Researcher: The target is a MoaD/ThiS family protein from Lentisphaera, with this sequence: MNCYHLQYFSLLGDFTKKSSEALNSEAQSPEELYAEIEQIYSFSYDKDKFRVAINDEFSDWNTALNDGDRIVFIPPVAGG

The starting nanobody, numbered sequentially along the chain, is: EVQLVESGGGLVQAGGSLRLSCVASGIIVGDQIMAWYRQPPGNERDWVATIIARSTDYADSVKGRFTVSRDNAKNTLYLQMNSLEPEDTATYYCWDLYTEIWGQGTLVTVSS

Modeller: All structures and effects on binding here are computed rather than measured.

Researcher: The first trial is T50Y, in the nanobody's CDR2, where the threonine rests against the target's F58. What does tyrosine do?

Modeller: It is expected to leave affinity about the same. The larger ring keeps F58 and also reaches the target's R51 and I74, while the nanobody's S55 picks up contact with F58. Those additions bring no clear benefit, so the parent sequence keeps threonine.

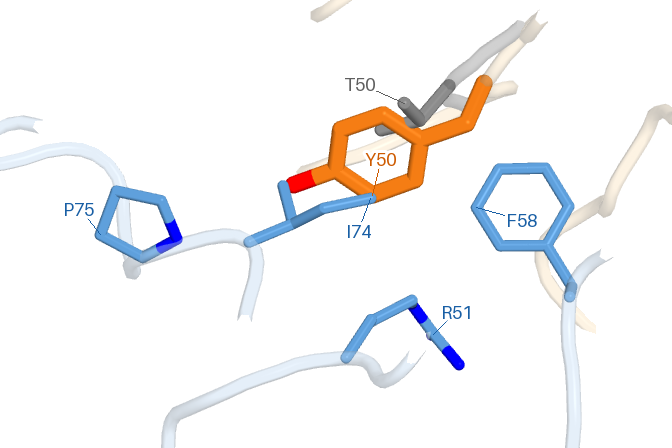
T50Y near the target's R51, F58, I74 and P75, with the old side chain gray, the new one orange and target residues blue. These views use one predicted model apiece and draw its polar contacts as dashes; the description keeps to bonds found in a majority of the models.

Researcher: S55, also in CDR2, lies against the target's E57 and hydrogen bonds to the backbone of F58. How does S55R fare?

Modeller: Arginine is expected to reduce affinity, and the complex cannot be modelled reliably. A positive charge looks attractive beside E57, but a long side chain may fit poorly where serine sits so close to the target's backbone.

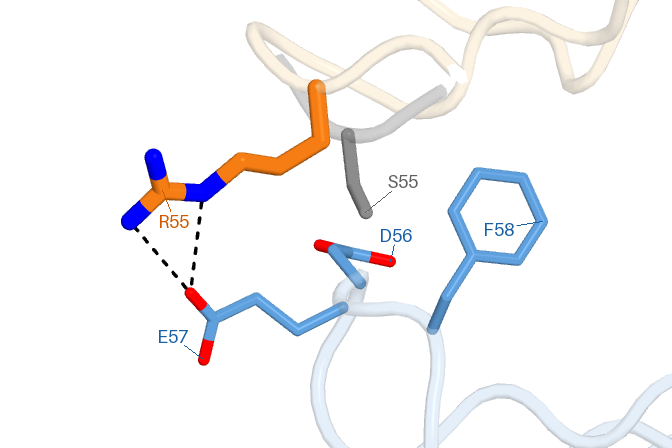
S55R beside the target's D56, E57 and F58.

Researcher: Nearby, the nanobody's I52 packs against the target's D56 and F58. What about I52K?

Modeller: A large drop in affinity is expected, with no dependable binding arrangement. Lysine could in principle pair with D56, but it probably gives up a compact hydrophobic surface that suits the F58 ring.

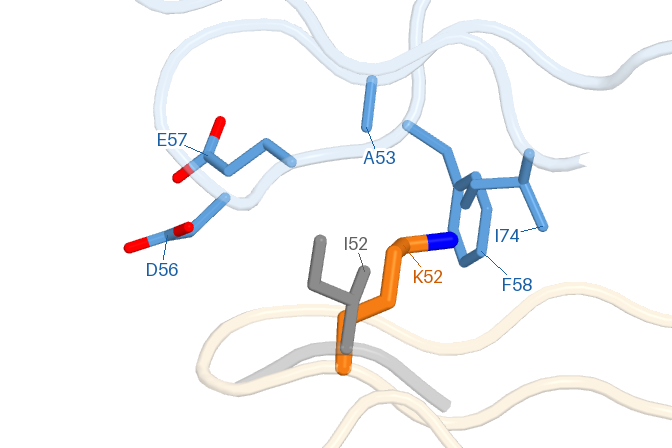
I52K overlaid on the parent's pose, with the target's A53, D56, E57, F58 and I74.

Researcher: S55H puts a ring in place of the serine that meets the target's E57 and F58 backbone. What follows?

Modeller: This mutation is expected to reduce affinity, and the nanobody's placement becomes uncertain. Histidine can form hydrogen bonds, but its rigid ring may be too bulky to make one from serine's position.

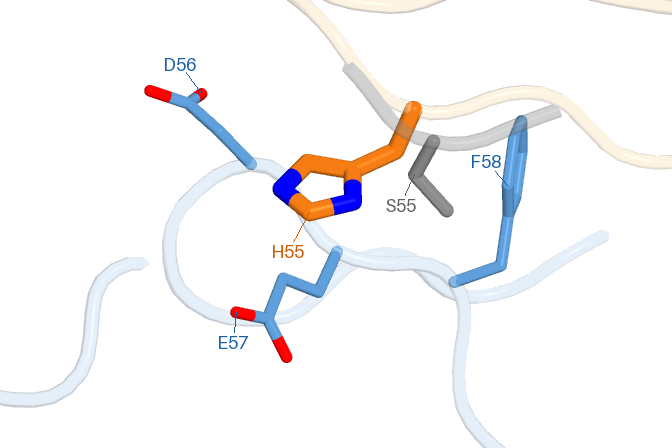
S55H with the target's D56, E57 and F58.

Researcher: In CDR3, L97 sits against the target's F9 and P75. What is the prediction for L97E?

Modeller: Affinity is expected to fall sharply, and no trustworthy pose emerges. Phenylalanine and proline offer a nonpolar surface, so glutamate would likely pay the cost of shedding water without a partner to compensate.

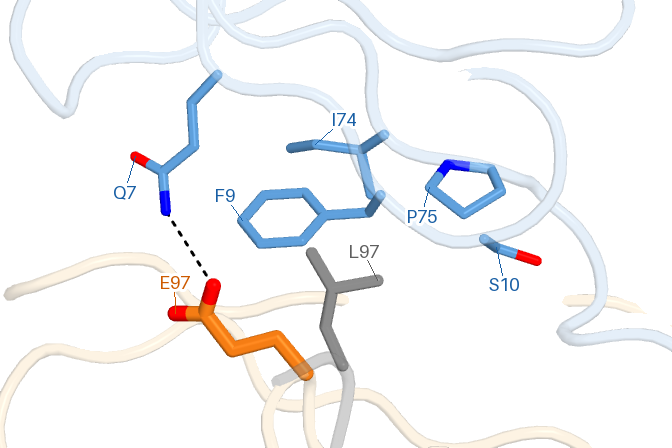
L97E among the target's Q7, F9, S10, I74 and P75.

Researcher: And S55P, replacing the CDR2 serine that hydrogen bonds to the target's F58 backbone?

Modeller: Proline is expected to reduce affinity greatly, leaving the binding geometry unresolved. It has neither a hydroxyl nor a backbone NH to donate a hydrogen bond, and its ring may also force the loop into a different shape.

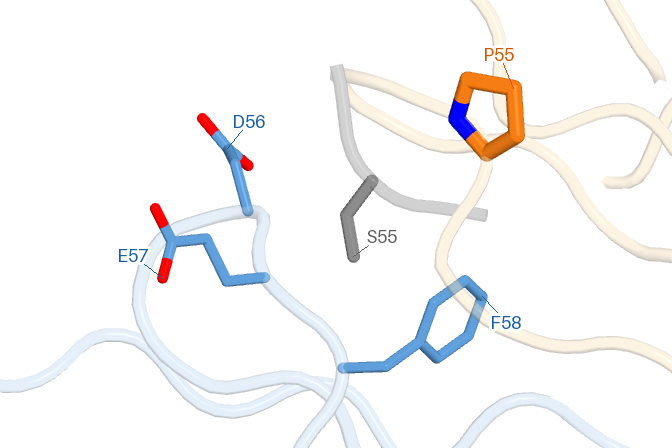
S55P superposed on the parent's pose, near the target's D56, E57 and F58.

Researcher: I52V shortens the isoleucine that touches the target's D56 and F58. Does that matter?

Modeller: Little change in affinity is expected. Valine keeps both contacts and, like isoleucine, is hydrophobic and branched at the beta carbon, so the extra carbon seems dispensable. Isoleucine stays in the parent sequence.

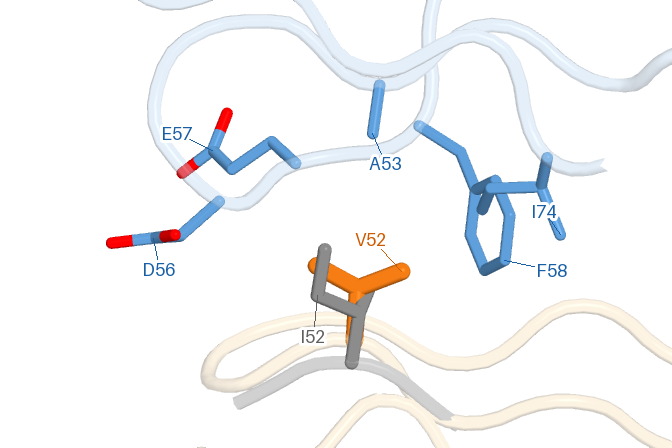
I52V with the target's A53, D56, E57, F58 and I74.

Researcher: What if S55I puts a hydrophobic residue where serine contacts the target's E57 and F58 backbone?

Modeller: That is expected to reduce affinity, and the model gives no firm placement. Isoleucine removes the hydroxyl and adds branched bulk, both plausible drawbacks beside a polar stretch of the target.

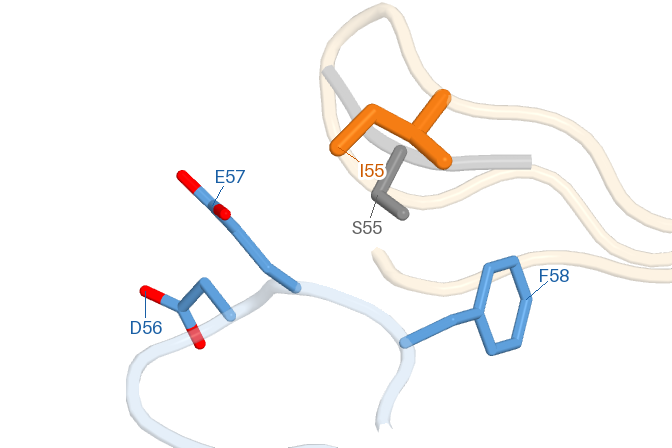
S55I next to the target's D56, E57 and F58.

Researcher: I52Q offers the target's D56 and F58 a neutral amide instead of isoleucine. How does it compare?

Modeller: Much lower affinity is expected, again without a reliable pose. Since uncharged glutamine suffers as lysine does, charge alone is unlikely to be the explanation. Losing the compact nonpolar shape fits both results.

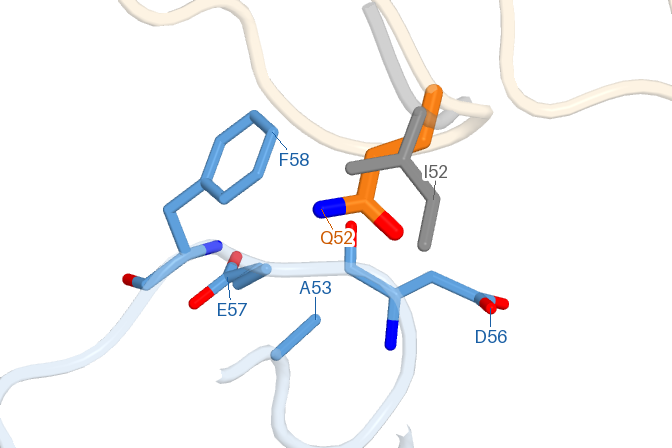
I52Q near the target's A53, D56, E57 and F58.

Researcher: The nanobody's own A53, in CDR2, only grazes the target's D56. What happens with A53G?

Modeller: Glycine is expected to enhance affinity, and A53G enters the parent sequence. The residue itself still hardly meets D56, but the nanobody's I52 now reaches the target's A53, and I33 in CDR1 reaches the target's F9. Glycine allows backbone angles that alanine disfavors, which may let the nanobody settle more closely.

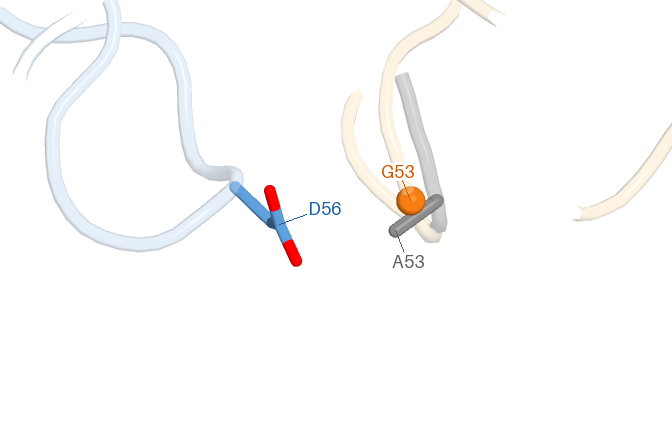
A53G beside the target's D56.

Researcher: In this new parent sequence, I52 contacts the target's A53, D56 and F58. What does I52L give?

Modeller: The swap is expected to reduce affinity, although leucine touches the same residues. The contacts don't explain the loss. Leucine branches farther from the backbone than isoleucine or valine, so shape may matter as well as hydrophobicity.

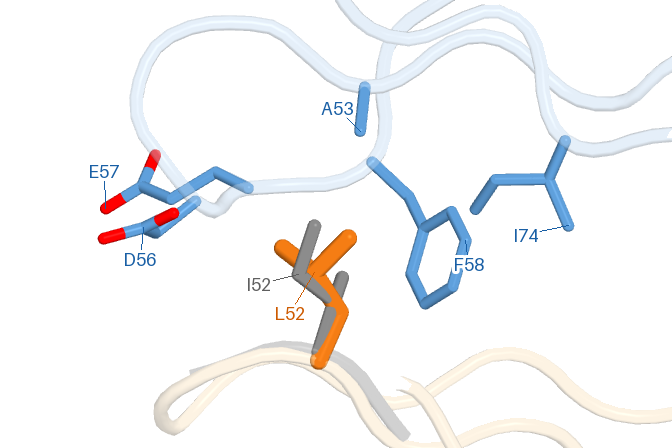
I52L with the target's A53, D56, E57, F58 and I74.

Researcher: R54 in CDR2 makes only marginal contact with the target's D56. What about R54K?

Modeller: Predicted affinity is essentially unchanged. Lysine keeps the positive charge and is just as peripheral, so the target probably has little way to distinguish them. Arginine is retained.

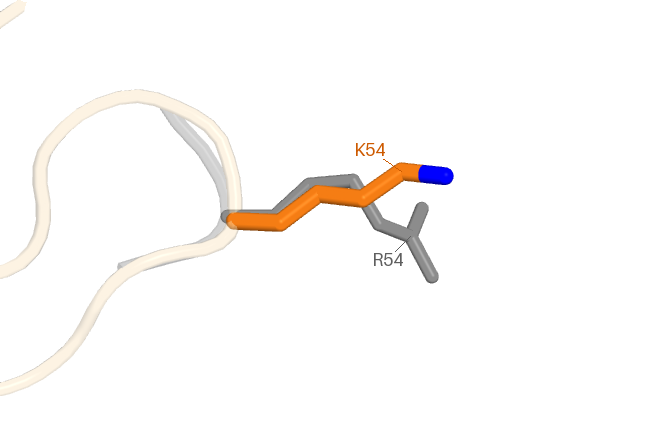
R54K, with no target residue close enough to be drawn.

Researcher: L97Q changes the CDR3 leucine lying on the target's F9 and P75 to a neutral, polar residue. What is the result?

Modeller: It is expected to reduce affinity severely, with no well-defined complex. Together with the glutamate result, this suggests that the patch needs a hydrophobic partner and resists a polar one whether charged or not.

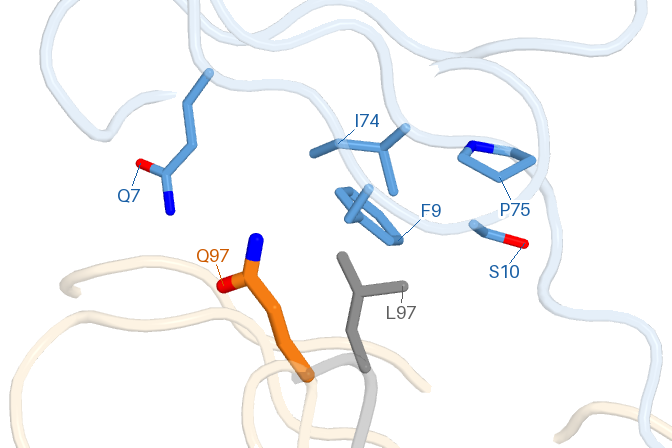
L97Q among the target's Q7, F9, S10, I74 and P75.

Researcher: Now I52K comes on the A53G background, where isoleucine touches the target's A53 as well as D56 and F58. How does it do here?

Modeller: Once more a steep loss of affinity is expected, and the pose is unreliable. Whatever freedom the neighboring glycine provides, it apparently cannot make lysine a substitute for that hydrophobic packing.

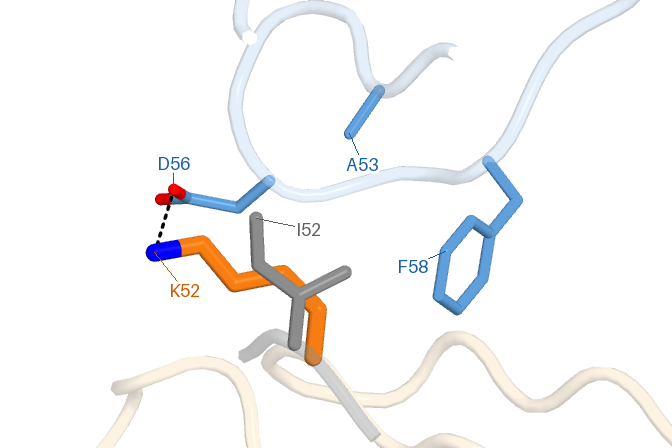
I52K near the target's A53, D56 and F58.

Researcher: S55Q lengthens the polar residue that contacts the target's E57 and bonds to its F58 backbone. What is expected?

Modeller: Glutamine is expected to reduce affinity. It keeps a hydrogen bond to that backbone and packs against E57 and F58, and the nanobody's I52 gains contact with E57. However, I52 loses the target's A53, and I33 loses F9. The longer side chain seems to shift the nanobody, so serine's small size probably matters alongside the bond.

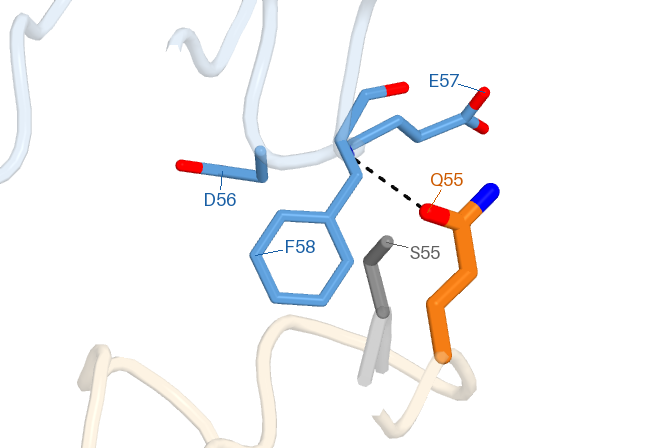
S55Q beside the target's D56, E57 and F58.

Researcher: The nanobody's D57, in CDR2, forms a salt bridge with the target's R51 and leans on F58. What does D57N do?

Modeller: Removing the charge is expected to reduce affinity. Asparagine still touches F58 and hydrogen bonds to R51, but the salt bridge is gone. Because the side chains are so similar in shape, the lost charge pairing is the likely cause.

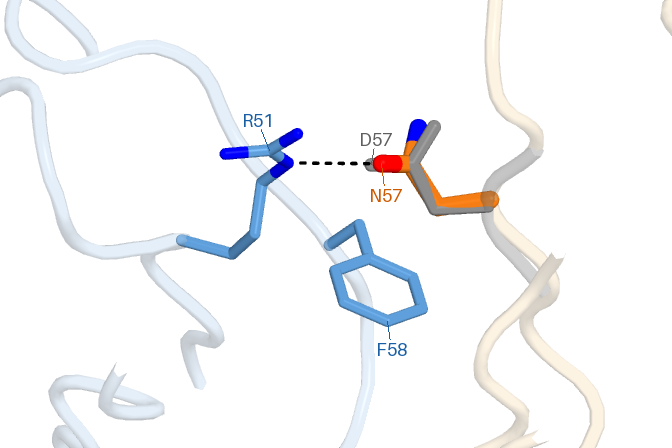
D57N with the target's R51 and F58.

Researcher: Y98 in CDR3 packs against the target's F9. How does Y98D turn out?

Modeller: Aspartate is expected to enhance affinity, so Y98D joins A53G in the parent sequence. It still touches F9 and gains no new partner, leaving the improvement unexplained by contacts. An aromatic ring seems unnecessary here, and this position accepts an acidic residue where the adjacent position 97 does not.

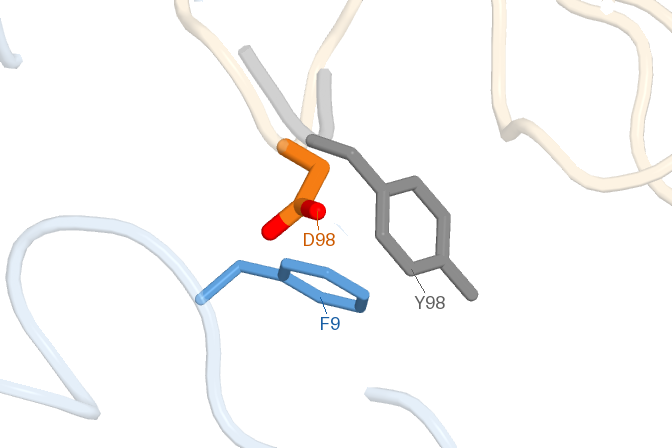
Y98D beside the target's F9.

Researcher: The nanobody's T56, in CDR2, just brushes the target's F58. What about T56V?

Modeller: Higher affinity is expected, and T56V is carried forward too. Valine has nearly the same shape, with a methyl in place of the hydroxyl, and remains only marginally in touch with F58. The contacts offer no explanation, though valine's preference for an extended backbone might steady the segment between S55 and D57.

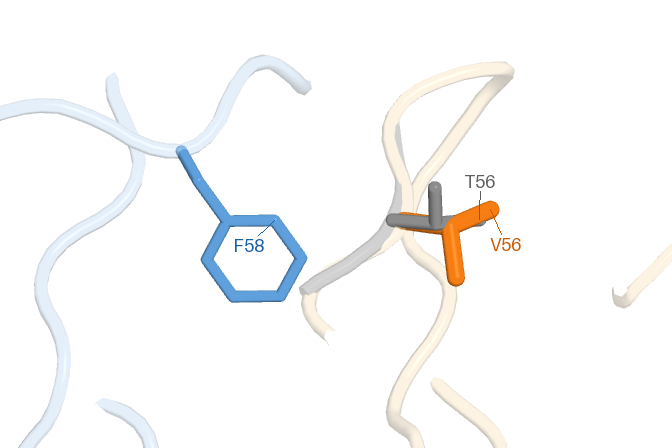
T56V near the target's F58.

Researcher: The nanobody's D57 packs against the target's R51 and F58 while holding its salt bridge to R51. What does D57W bring?

Modeller: Tryptophan is expected to reduce affinity, so aspartate stays. The ring packs against both residues but cannot form the salt bridge. As with asparagine, retaining contact seems not to make up for losing the negative charge.

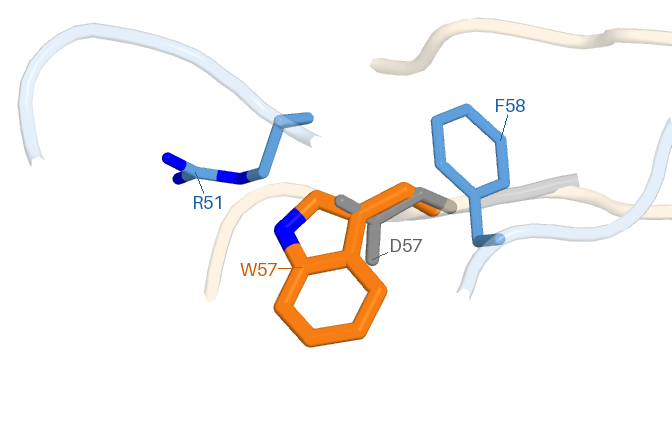
D57W with the target's R51 and F58.

Researcher: Which design comes out best overall?

Modeller: The one carrying A53G/T56V/Y98D. It has a confidently modelled interface and is expected to have much higher affinity than the starting nanobody. Its sequence is: EVQLVESGGGLVQAGGSLRLSCVASGIIVGDQIMAWYRQPPGNERDWVATIIGRSVDYADSVKGRFTVSRDNAKNTLYLQMNSLEPEDTATYYCWDLDTEIWGQGTLVTVSS

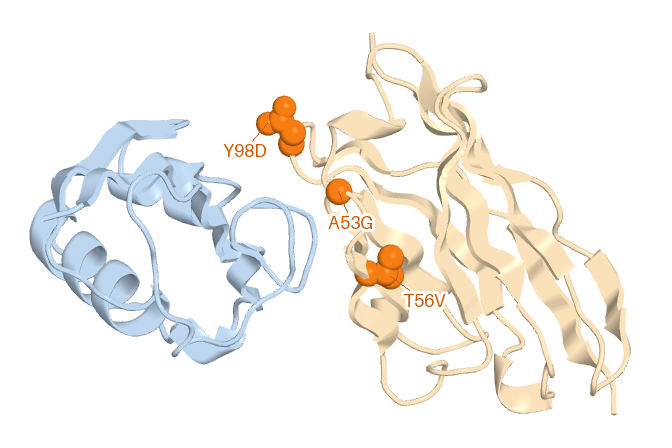
The whole final complex, with the target pale blue, the nanobody pale orange and the side chains that differ from the start as orange spheres.

Researcher: What does this target want from a binder?

Modeller: The predictions favor hydrophobic packing around the target's F58 and F9, supported by specific polar contacts. In CDR2, they favor isoleucine or valine at position 52 against F58, a small serine at 55 to bond with the F58 backbone, and aspartate at 57 to pair with the target's R51. Threonine is enough at 50, also against F58. In CDR3, they favor leucine at 97 on the target's F9 and P75. The nanobody's I33 also packs on F9 and I74, and its framework Y37 on the target's V77, though neither is varied in these trials.

The predicted gains come from beside those key residues, with glycine at 53, valine at 56 and aspartate at 98 of the nanobody. The predictions argue against polar or charged side chains at 52 and 97, leucine at 52, proline or larger residues at 55, and giving up the negative charge at 57.